# Side-chain substitutions in a minibinder against an SRPBCC family protein

The target was an SRPBCC family protein from Alphaproteobacteria.

Target sequence: MIDAVGHVEAAVSADMAWTLLGGFDNLPLWLPKIRKSILEDGGRLRRLALADGVTIIERLLSFDEQKRFYTYAYVSGPDPVEDYVGKVAVETSGPDSCIITWGSFFLPVGLSDLEATERYQGAYTSALRYVKTLLETNARKVPSQDFS

Starting binder sequence: MSDETERTIQRLLIDPEAIARARARRLAPEEGIYYIEDLSPVERRALELNRERFGPDAGDELRFEERR

Backbone model:
Amino acid sequence: MIDAVGHVEAAVSADMAWTLLGGFDNLPLWLPKIRKSILEDGGRLRRLALADGVTIIERLLSFDEQKRFYTYAYVSGPDPVEDYVGKVAVETSGPDSCIITWGSFFLPVGLSDLEATERYQGAYTSALRYVKTLLETNARKVPSQDFS
Amino acid sequence: MSDETERTIQRLLIDPEAIARARARRLAPEEGIYYIEDLSPVERRALELNRERFGPDAGDELRFEERR
């Protein structure tokens, strides 16, 4: 079983980042390879459609609005993984800064531990760098917020 | 990224109603109760591992219970 984790620091509040990242249905907004997300089973299952027509199914396992994290299972899809648990989290690092983390642990299928670790850590890190750009670019366009 | 996606992100990040709707979509603890017997074998194994790694109380807004 391997662990793969990416993280980034973003110059936005944890609340702003969590508004984007904390929605289980928000994946298409910040992960471009996901074209569509449909919530099922009371919002606890997400059915994801990729641009190539591939479907991924994931189930929410834990959710904490106050601590700003959720975990999920990989139920079905093309990824070479078994016993997969993923986690998305946002933590404050200051009034206008946060650390965003996306990671997982799983048993690789048909990959070495090193290949799986590098592939998934690289994918999470790459996605989070895009998220950082999205948040910071849009924060510069947003007037100072009174509701945080 | 499309212009529509960018506008959706901007609206989500600055509009108080969009923020409130996003939060409301994530939760209601009563709606989050599931019976372990209704999970697939893959999902049950993942739940077991999640509890082992993060503790049985992690993210307890979703509750997985045994049917009685």
């Amino acid at each position: 079983m391997i662990d793969a984790v990416g993280h980034v620091e973003a110059a936005v509040s944890a609340d702003m980042a969590w508004t984007l990242l904390g929605g289980f249905d928000n994946l298409p907004l910040w992960l471009p390879k996901i074209r569509k997300s449909i919530l099922e089973d009371g919002g606890r299952l997400r059915r994801l459609a990729l641009a190539d027509g591939v479907t991924i199914i994931e189930r929410l396992l834990s959710f904490d609005e106050q601590k700003r994290f959720y975990t999920y299972a990989y139920v079905s899809g093309p990824d070479p993984v078994e016993d997969y648990v993923g986690k998305v989290a946002v933590e404050t690092s200051g009034p206008d800064s946060c650390i965003i983390t996306w990671g997982s642990f799983f048993l690789p299928v048909g990959l070495s531990d090193l290949e799986a670790t590098e592939r998934y850590q690289g994918a999470y890190t790459s996605a989070l760098r895009y998220v950082k750009t999205l948040l910071e670019t849009n924060a510069r366009k947003v007037p100072s917020q009174d509701f945080s | 990224m499309s212009d529509e996606t960018e506008r959706t992100i901007q609206r989500l990040l600055i509009d108080p109603e969009a923020i409130a709707r996003a939060r409301a979509r994530r939760l209601a603890p009563e709606e989050g109760i599931y019976y372990i017997e209704d999970l697939s074998p893959v999902e049950r194994r993942a739940l077991e591992l999640n509890r082992e790694r993060f503790g049985p109380d992690a993210g307890d807004e979703l509750r997985f219970e045994e049917r009685r």

All structures and binding effects described here were inferred by computation rather than observed.

## 1. Position 43

The first variant had tyrosine in place of Glu43, a residue of the binder's third helix that lay against target Val75 and formed a salt bridge with target Arg59. Predicted binding was far weaker. The binder shifted, and the tyrosine settled against target Leu61, Ser62, Thr71 and Val85, hydrogen-bonding to Ser62. These contacts apparently could not make up for the lost charge pair.

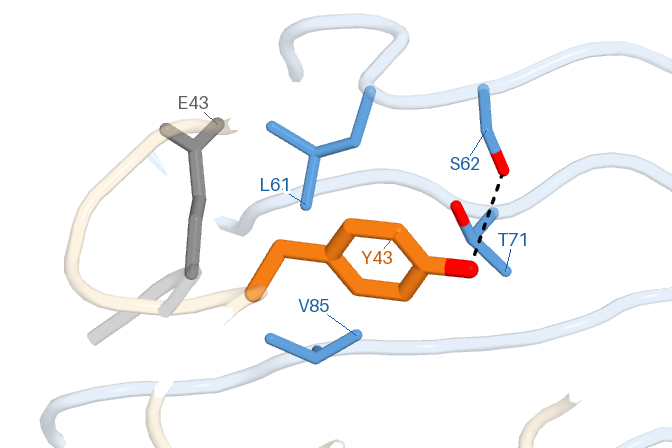
Tyrosine in place of Glu43 near target Leu61, Ser62, Thr71 and Val85, with the old side chain gray, the new one orange and target residues blue. Only one of the repeated predictions is pictured each time, with dashes for its possible hydrogen bonds; the text follows the consensus of the predictions, so the two can differ.

## 2. Position 25

Isoleucine in place of Arg25 removed a second-helix side chain that only grazed target Asp25. The modeled complex suggested no real change in binding relative to the starting design. The isoleucine found no lasting partner, so the arginine had probably contributed little.

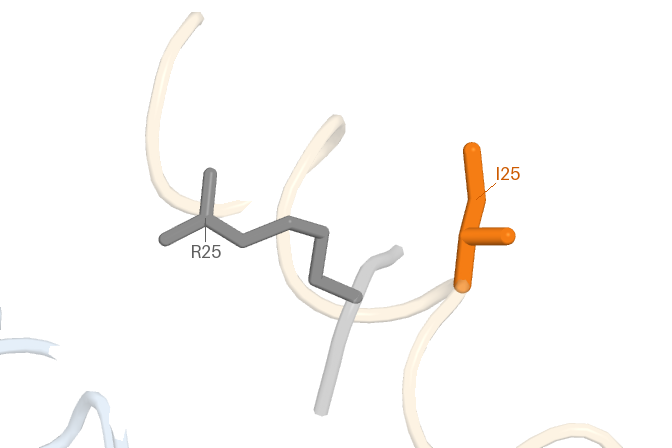
Isoleucine in place of Arg25, with no target residue near enough to be drawn.

## 3. Positions 43 and 46

This variant combined alanine in place of Glu43, the partner of target Arg59, with leucine in place of Ala46, which rested on target Ala73. The pair severely impaired predicted binding, and the binder could not be placed reliably. Alanine cannot form the salt bridge, and leucine may have crowded a site suited to a methyl group, but the two effects were not separated.

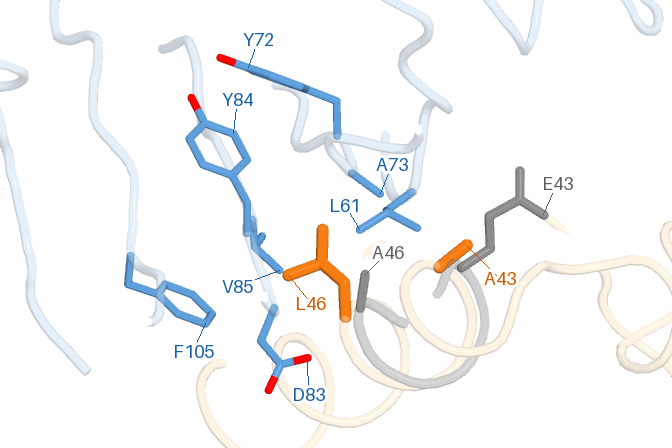
Alanine in place of Glu43 and leucine in place of Ala46, laid onto the earlier pose near target Leu61, Ala73 and Val85.

## 4. Positions 23 and 58

Tyrosine in place of Arg23, which paired with target Glu65 from the second helix, came with proline in place of Ala58, a loop residue brushing target Ser62 and Phe69. Binding probably persisted unchanged. The tyrosine leaned on target Thr19 and the proline on Ser62. Either this salt bridge mattered little or the new packing offset its loss.

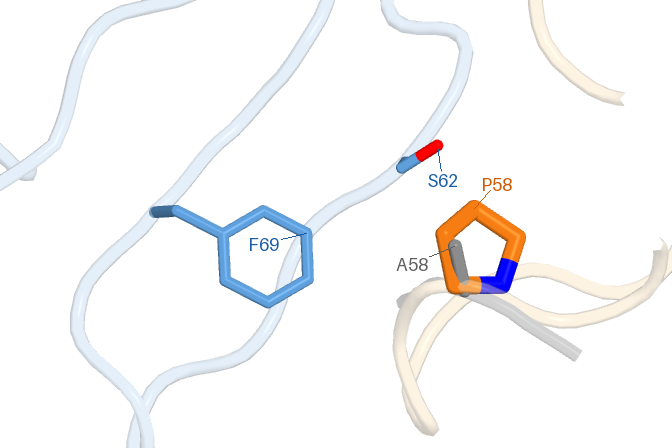
Proline in place of Ala58, beside target Ser62 and Phe69.

## 5. Position 27

Phenylalanine in place of Leu27 altered a second-helix position with no stable hold on the target. The modeled complex seemed just as tightly bound. The ring also made no lasting contact, so its larger hydrophobic surface presumably went unused.

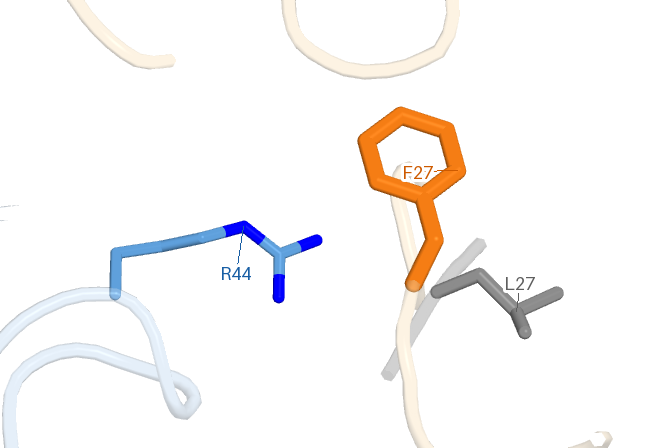
Phenylalanine in place of Leu27, near target Arg44.

## 6. Positions 26 and 53

Valine in place of Arg26 accompanied tyrosine in place of Arg53. From the second helix, Arg26 had touched target Gly22 and Phe63 and paired with Glu65; from the third, Arg53 had touched target Phe105 and paired with Asp3. The substitutions seemed to hurt predicted binding.

The valine only skimmed target Leu39, Gly42 and Gly43, while the tyrosine kept the Phe105 contact. Arginine offers both a long stem for packing and a charged tip, and losing the salt bridges was a likely cost, though neither substitution could be singled out.

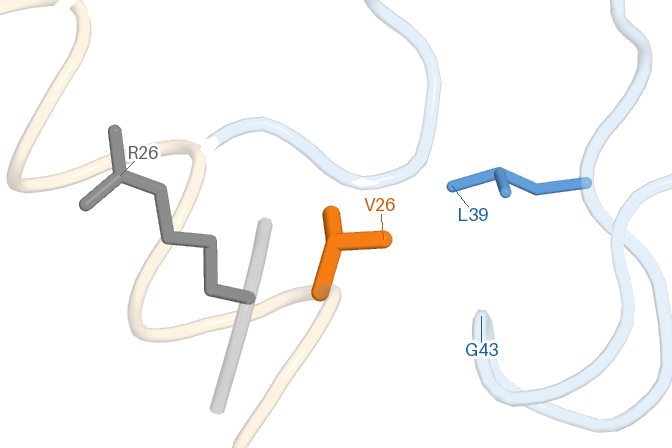
Valine in place of Arg26, near target Leu39 and Gly43.

## 7. Positions 43 and 49

Glutamine in place of Glu43 removed the charge facing target Arg59. Phenylalanine in place of Leu49 enlarged a third-helix residue lying against target Met1, Asp83 and Phe105. Predicted binding was much weaker, and no dependable arrangement of the complex emerged. Glutamine nearly matches glutamate in shape, so the result fitted a need for negative charge at position 43, although the bulky ring could also have been responsible.

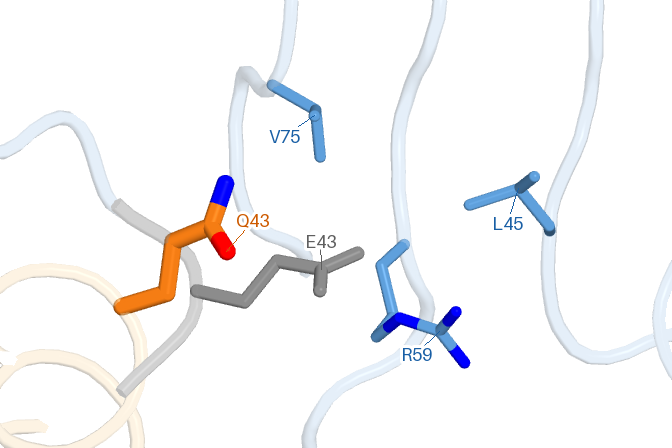
Glutamine in place of Glu43, laid onto the earlier pose near target Leu45, Arg59 and Val75.

## 8. Positions 10 and 23

Glycine in place of Gln10, a first-helix residue in faint contact with target Asn138 and Lys141, was combined with phenylalanine in place of Arg23, the partner of target Glu65. The model suggested essentially unaltered binding. The glycine made no persistent contact, and the phenylalanine lay on target Thr19 as tyrosine had. Position 23 again appeared to tolerate an aromatic ring.

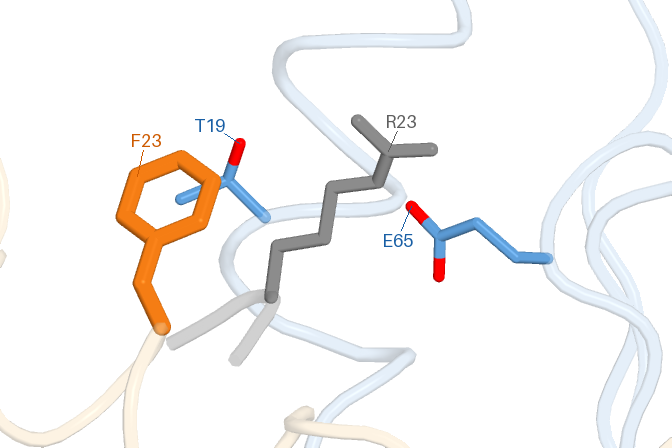
Phenylalanine in place of Arg23, with target Thr19 and Glu65.

## 9. Positions 5 and 28

This variant had phenylalanine in place of Thr5, which touched target Leu29 from the first helix, and arginine in place of Ala28, a second-helix residue with no regular partner. The pair improved predicted binding, and both were carried forward in the best design so far.

Arg28 formed a salt bridge with target Glu65, whereas Phe5 had no stable contact. The binder shifted, its first helix losing contacts with target Leu29 and bringing Ile14 against target Tyr130, Thr133 and Leu134. The new charge pair or the repacking could have explained the gain.

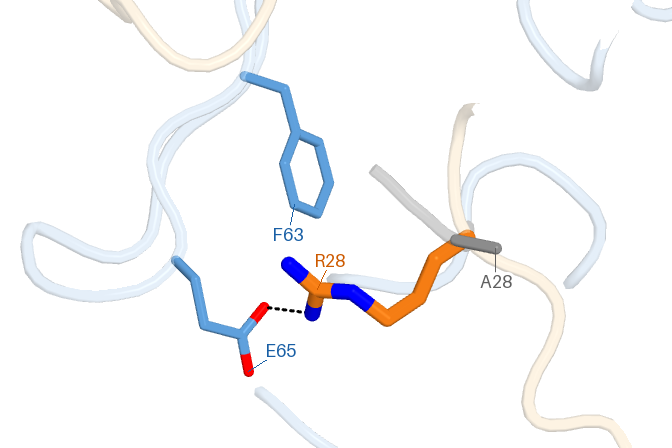
Arginine in place of Ala28, with target Phe63 and Glu65.

## 10. Positions 15 and 22

Glutamate in place of Asp15 lengthened a loop residue that made a backbone hydrogen bond to target Asn138. Serine in place of Ala22 added a hydroxyl where the second helix met target Thr19 and Leu20. Binding probably deteriorated relative to the best design so far.

In a shifted pose, the glutamate lost its hold and the serine scarcely reached target Thr19 and Asn26. A polar group may have suited the surface at Leu20 poorly, but either substitution could have caused the decline.

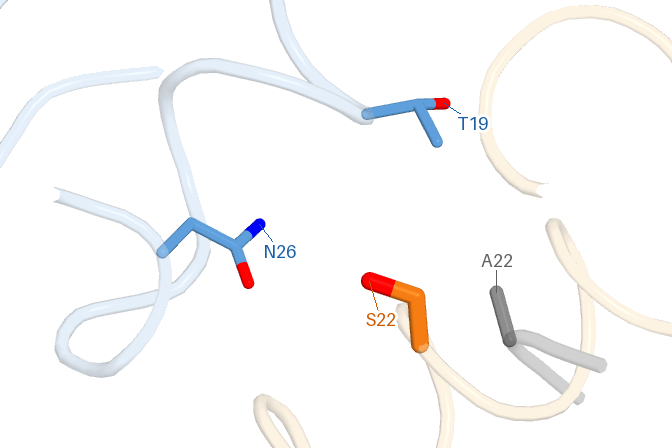
Serine in place of Ala22, near target Thr19 and Asn26.

## 11. Positions 15 and 23

Serine in place of Asp15, the hydrogen-bond partner of target Asn138, came with lysine in place of Arg23, which by then only brushed target Thr19. The modeled complex seemed more loosely bound. The serine had no lasting contact, the lysine grazed target Thr19 and Ser148, and binder Ile14 lost some packing. Since position 23 had tolerated larger changes, the loss of Asp15 was the likelier cause.

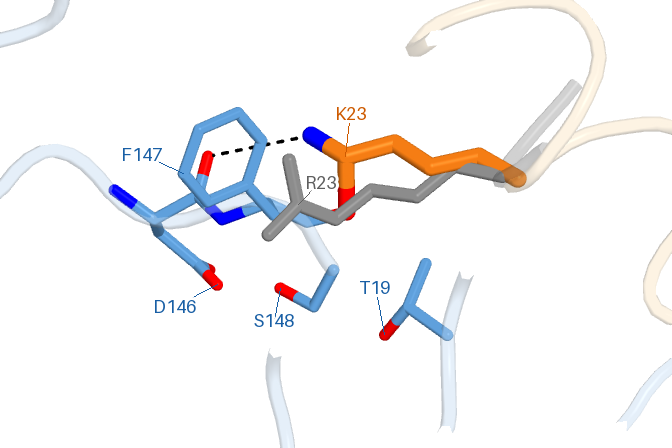
Lysine in place of Arg23, near target Thr19, Asp146, Phe147 and Ser148.

## 12. Positions 29 and 39

Glycine in place of Pro29 removed a second-helix ring resting on target Leu60 and Phe63. Methionine in place of Leu39 altered a loop residue lying against target Arg59. Together they appeared to hurt predicted binding. The binder moved, and neither new residue kept a firm contact. Both are more flexible than the residues they replaced, which may have compounded the loss of packing.

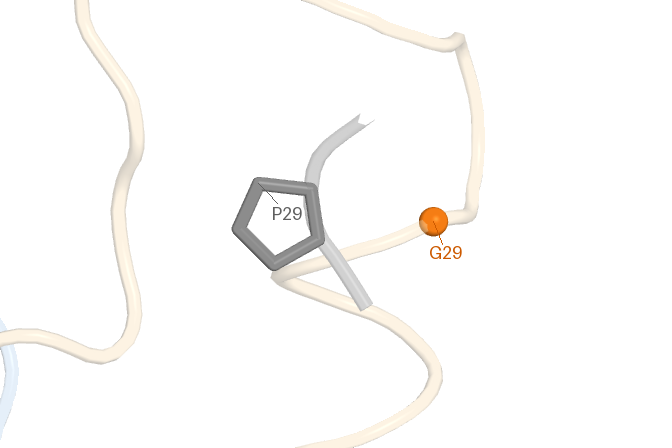
Glycine in place of Pro29, with no target residue within drawing range.

## 13. Position 54

Tyrosine in place of Phe54 added a hydroxyl to a third-helix ring that touched target Thr71, Lys87 and Phe105. Predicted binding was about the same. The tyrosine kept those neighbors, suggesting that the site had room for the hydroxyl but no particular use for it.

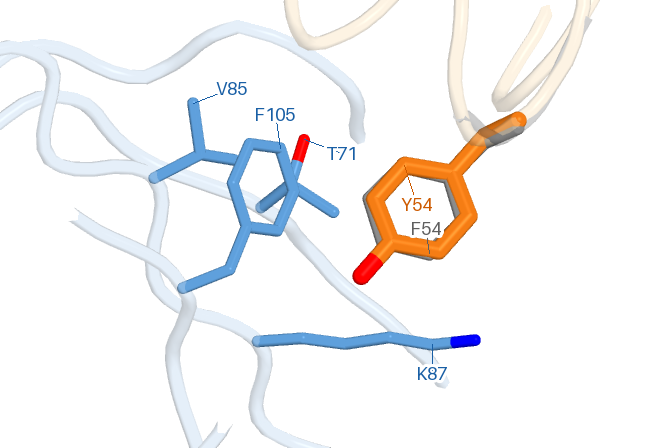
Tyrosine in place of Phe54, among target Thr71, Val85, Lys87 and Phe105.

## 14. Positions 14 and 23

Valine in place of Ile14 shortened a first-helix side chain lying on target Tyr130, Thr133, Leu134 and Thr137. It was paired with lysine in place of Arg23, which skimmed target Thr19. The modeled complex suggested little change in binding.

The valine only grazed target Asn138, and the lysine target Glu65. As the binder shifted, its Asp15 lost the hydrogen bond, but its Phe5, Thr8 and Ile9 came against target Leu29. The first helix thus seemed to have alternative placements of similar value.

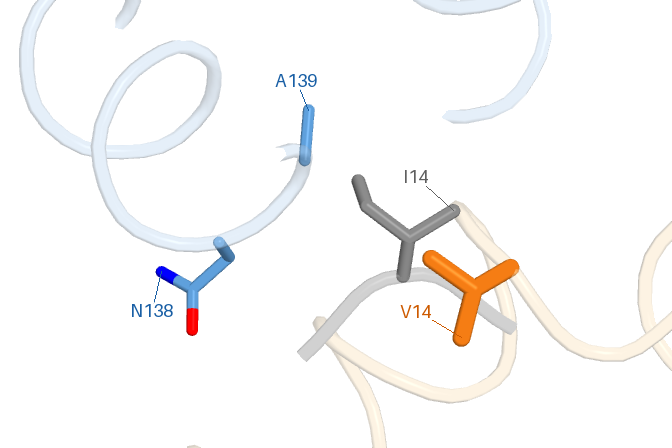
Valine in place of Ile14, near target Asn138 and Ala139.

## 15. Positions 35 and 50

Phenylalanine in place of Tyr35, a loop residue without a steady partner, accompanied leucine in place of Asn50. From the third helix, the asparagine had touched target Leu61 and Val85 and hydrogen-bonded to Ser62 and Thr71. The pair strengthened predicted binding, and both substitutions entered the best design so far.

Phe35 made no lasting contact, while Leu50 lay against target Leu61 and Thr71. Binder Glu61 gained a hydrogen bond to the backbone of target Phe63, and binder Phe54 lost contacts. Leucine plausibly suited this partly hydrophobic strand surface because it buries no polar group, but it was not tested alone.

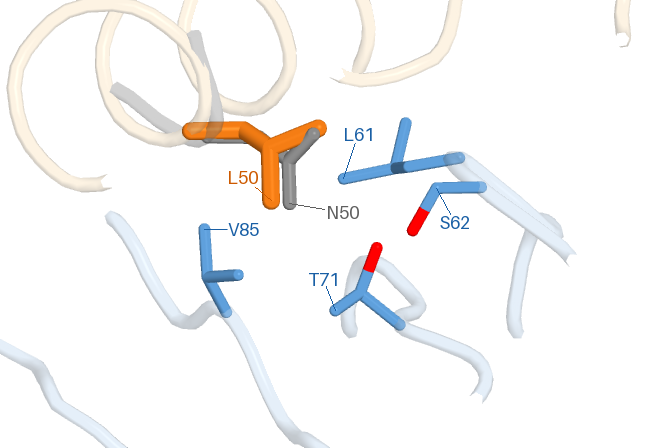
Leucine in place of Asn50, among target Leu61, Ser62, Thr71 and Val85.

## 16. Positions 34 and 59

This variant had arginine in place of Tyr34 and lysine in place of Gly59, both in loops. The tyrosine had touched target Asp41 and Arg44 and hydrogen-bonded to Asp41 and Arg59; the glycine had brushed target Leu61 and Ser62. Binding probably deteriorated sharply, and the binder's position became uncertain. A positive charge near the target's arginines may have been repelled, or the loop may have needed glycine's flexibility.

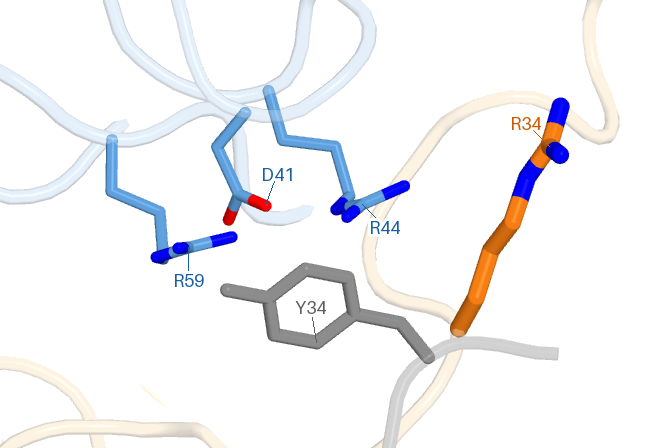
Arginine in place of Tyr34, with target Asp41, Arg44 and Arg59.

## 17. Positions 18 and 61

Proline in place of Ala18, which met target Leu134 from the second helix, came with alanine in place of Glu61, a loop residue that touched target Ser62 and Phe63 and hydrogen-bonded to the latter's backbone. The modeled complex seemed far more loosely bound.

The proline only skimmed target Leu20, Leu29 and Leu134, and the alanine scarcely reached Phe63. Proline can distort a helix, and alanine's side chain cannot accept a hydrogen bond, so either could have contributed.

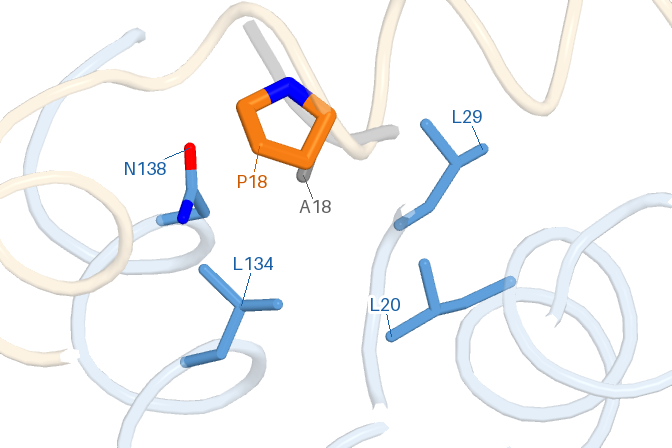
Proline in place of Ala18, near target Leu20, Leu29, Leu134 and Asn138.

## 18. Position 30

Leucine in place of Glu30 changed a second-helix residue that lay against target Gly42 and made backbone hydrogen bonds with Gly42 and Arg44. The substitution seemed to help predicted binding, and it was retained.

The leucine rested on target Phe63, a natural partner for a nonpolar side chain. The binder also shifted: its Phe5 reached target Leu29, its Glu6 paired with target Lys141, and its Ile14 left target Thr133, Leu134 and Thr137. The gain belonged to this one substitution, though it may have arisen partly through that rearrangement.

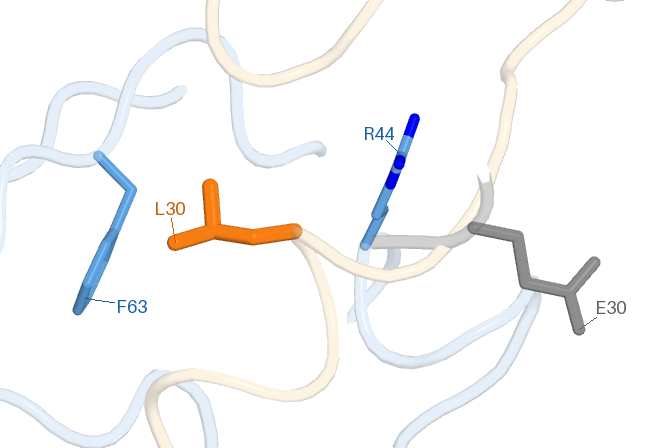
Leucine in place of Glu30, with target Arg44 and Phe63.

## The final design

Variant 18 was the best overall, with a confidently modeled interface and far stronger predicted binding than the starting design. Its substituted residues were Phe5, Arg28, Leu30, Phe35 and Leu50.

Final binder sequence: MSDEFERTIQRLLIDPEAIARARARRLRPLEGIYFIEDLSPVERRALELLRERFGPDAGDELRFEERR

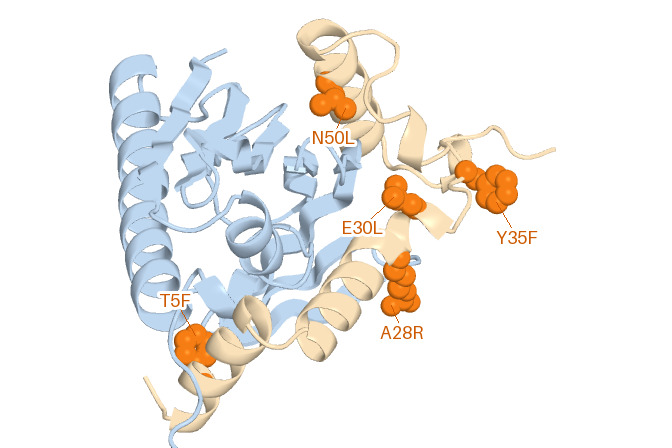
The whole final complex, with the target pale blue, the binder pale orange and side chains that differ from the start as orange spheres.

## What the target wants from a binder

On the target's strands, the predictions favored a negative charge at binder position 43, facing target Arg59; every variant lacking it fared far worse. They also favored nonpolar packing, with binder Leu30 on target Phe63 and, less certainly, binder Leu50 on target Leu61 and Thr71.

Paired substitutions gave weaker support for keeping the binder's small Ala46 against target Ala73, its Leu49 against target Phe105, and its arginines at 26 and 53 facing target Glu65 and Asp3. The same held for binder Pro29, Tyr34, Leu39 and Glu61, which supplied packing or hydrogen bonds. Binder Arg28 arrived with an improvement, but its salt bridge was absent from the final model.

Against the target's helices, binder Phe5, Ile9, Leu12 and Leu13 provided hydrophobic contact, with some freedom of placement. Binder positions 23, 25, 27 and 54 tolerated the replacements tried.

Above all, the predictions argued against removing the charge of Glu43. More tentatively, they disfavored replacing Asp15, adding bulk at 46 or 49, or introducing serine at 22, proline at 18 or positive charge at 34 or 59 of the binder.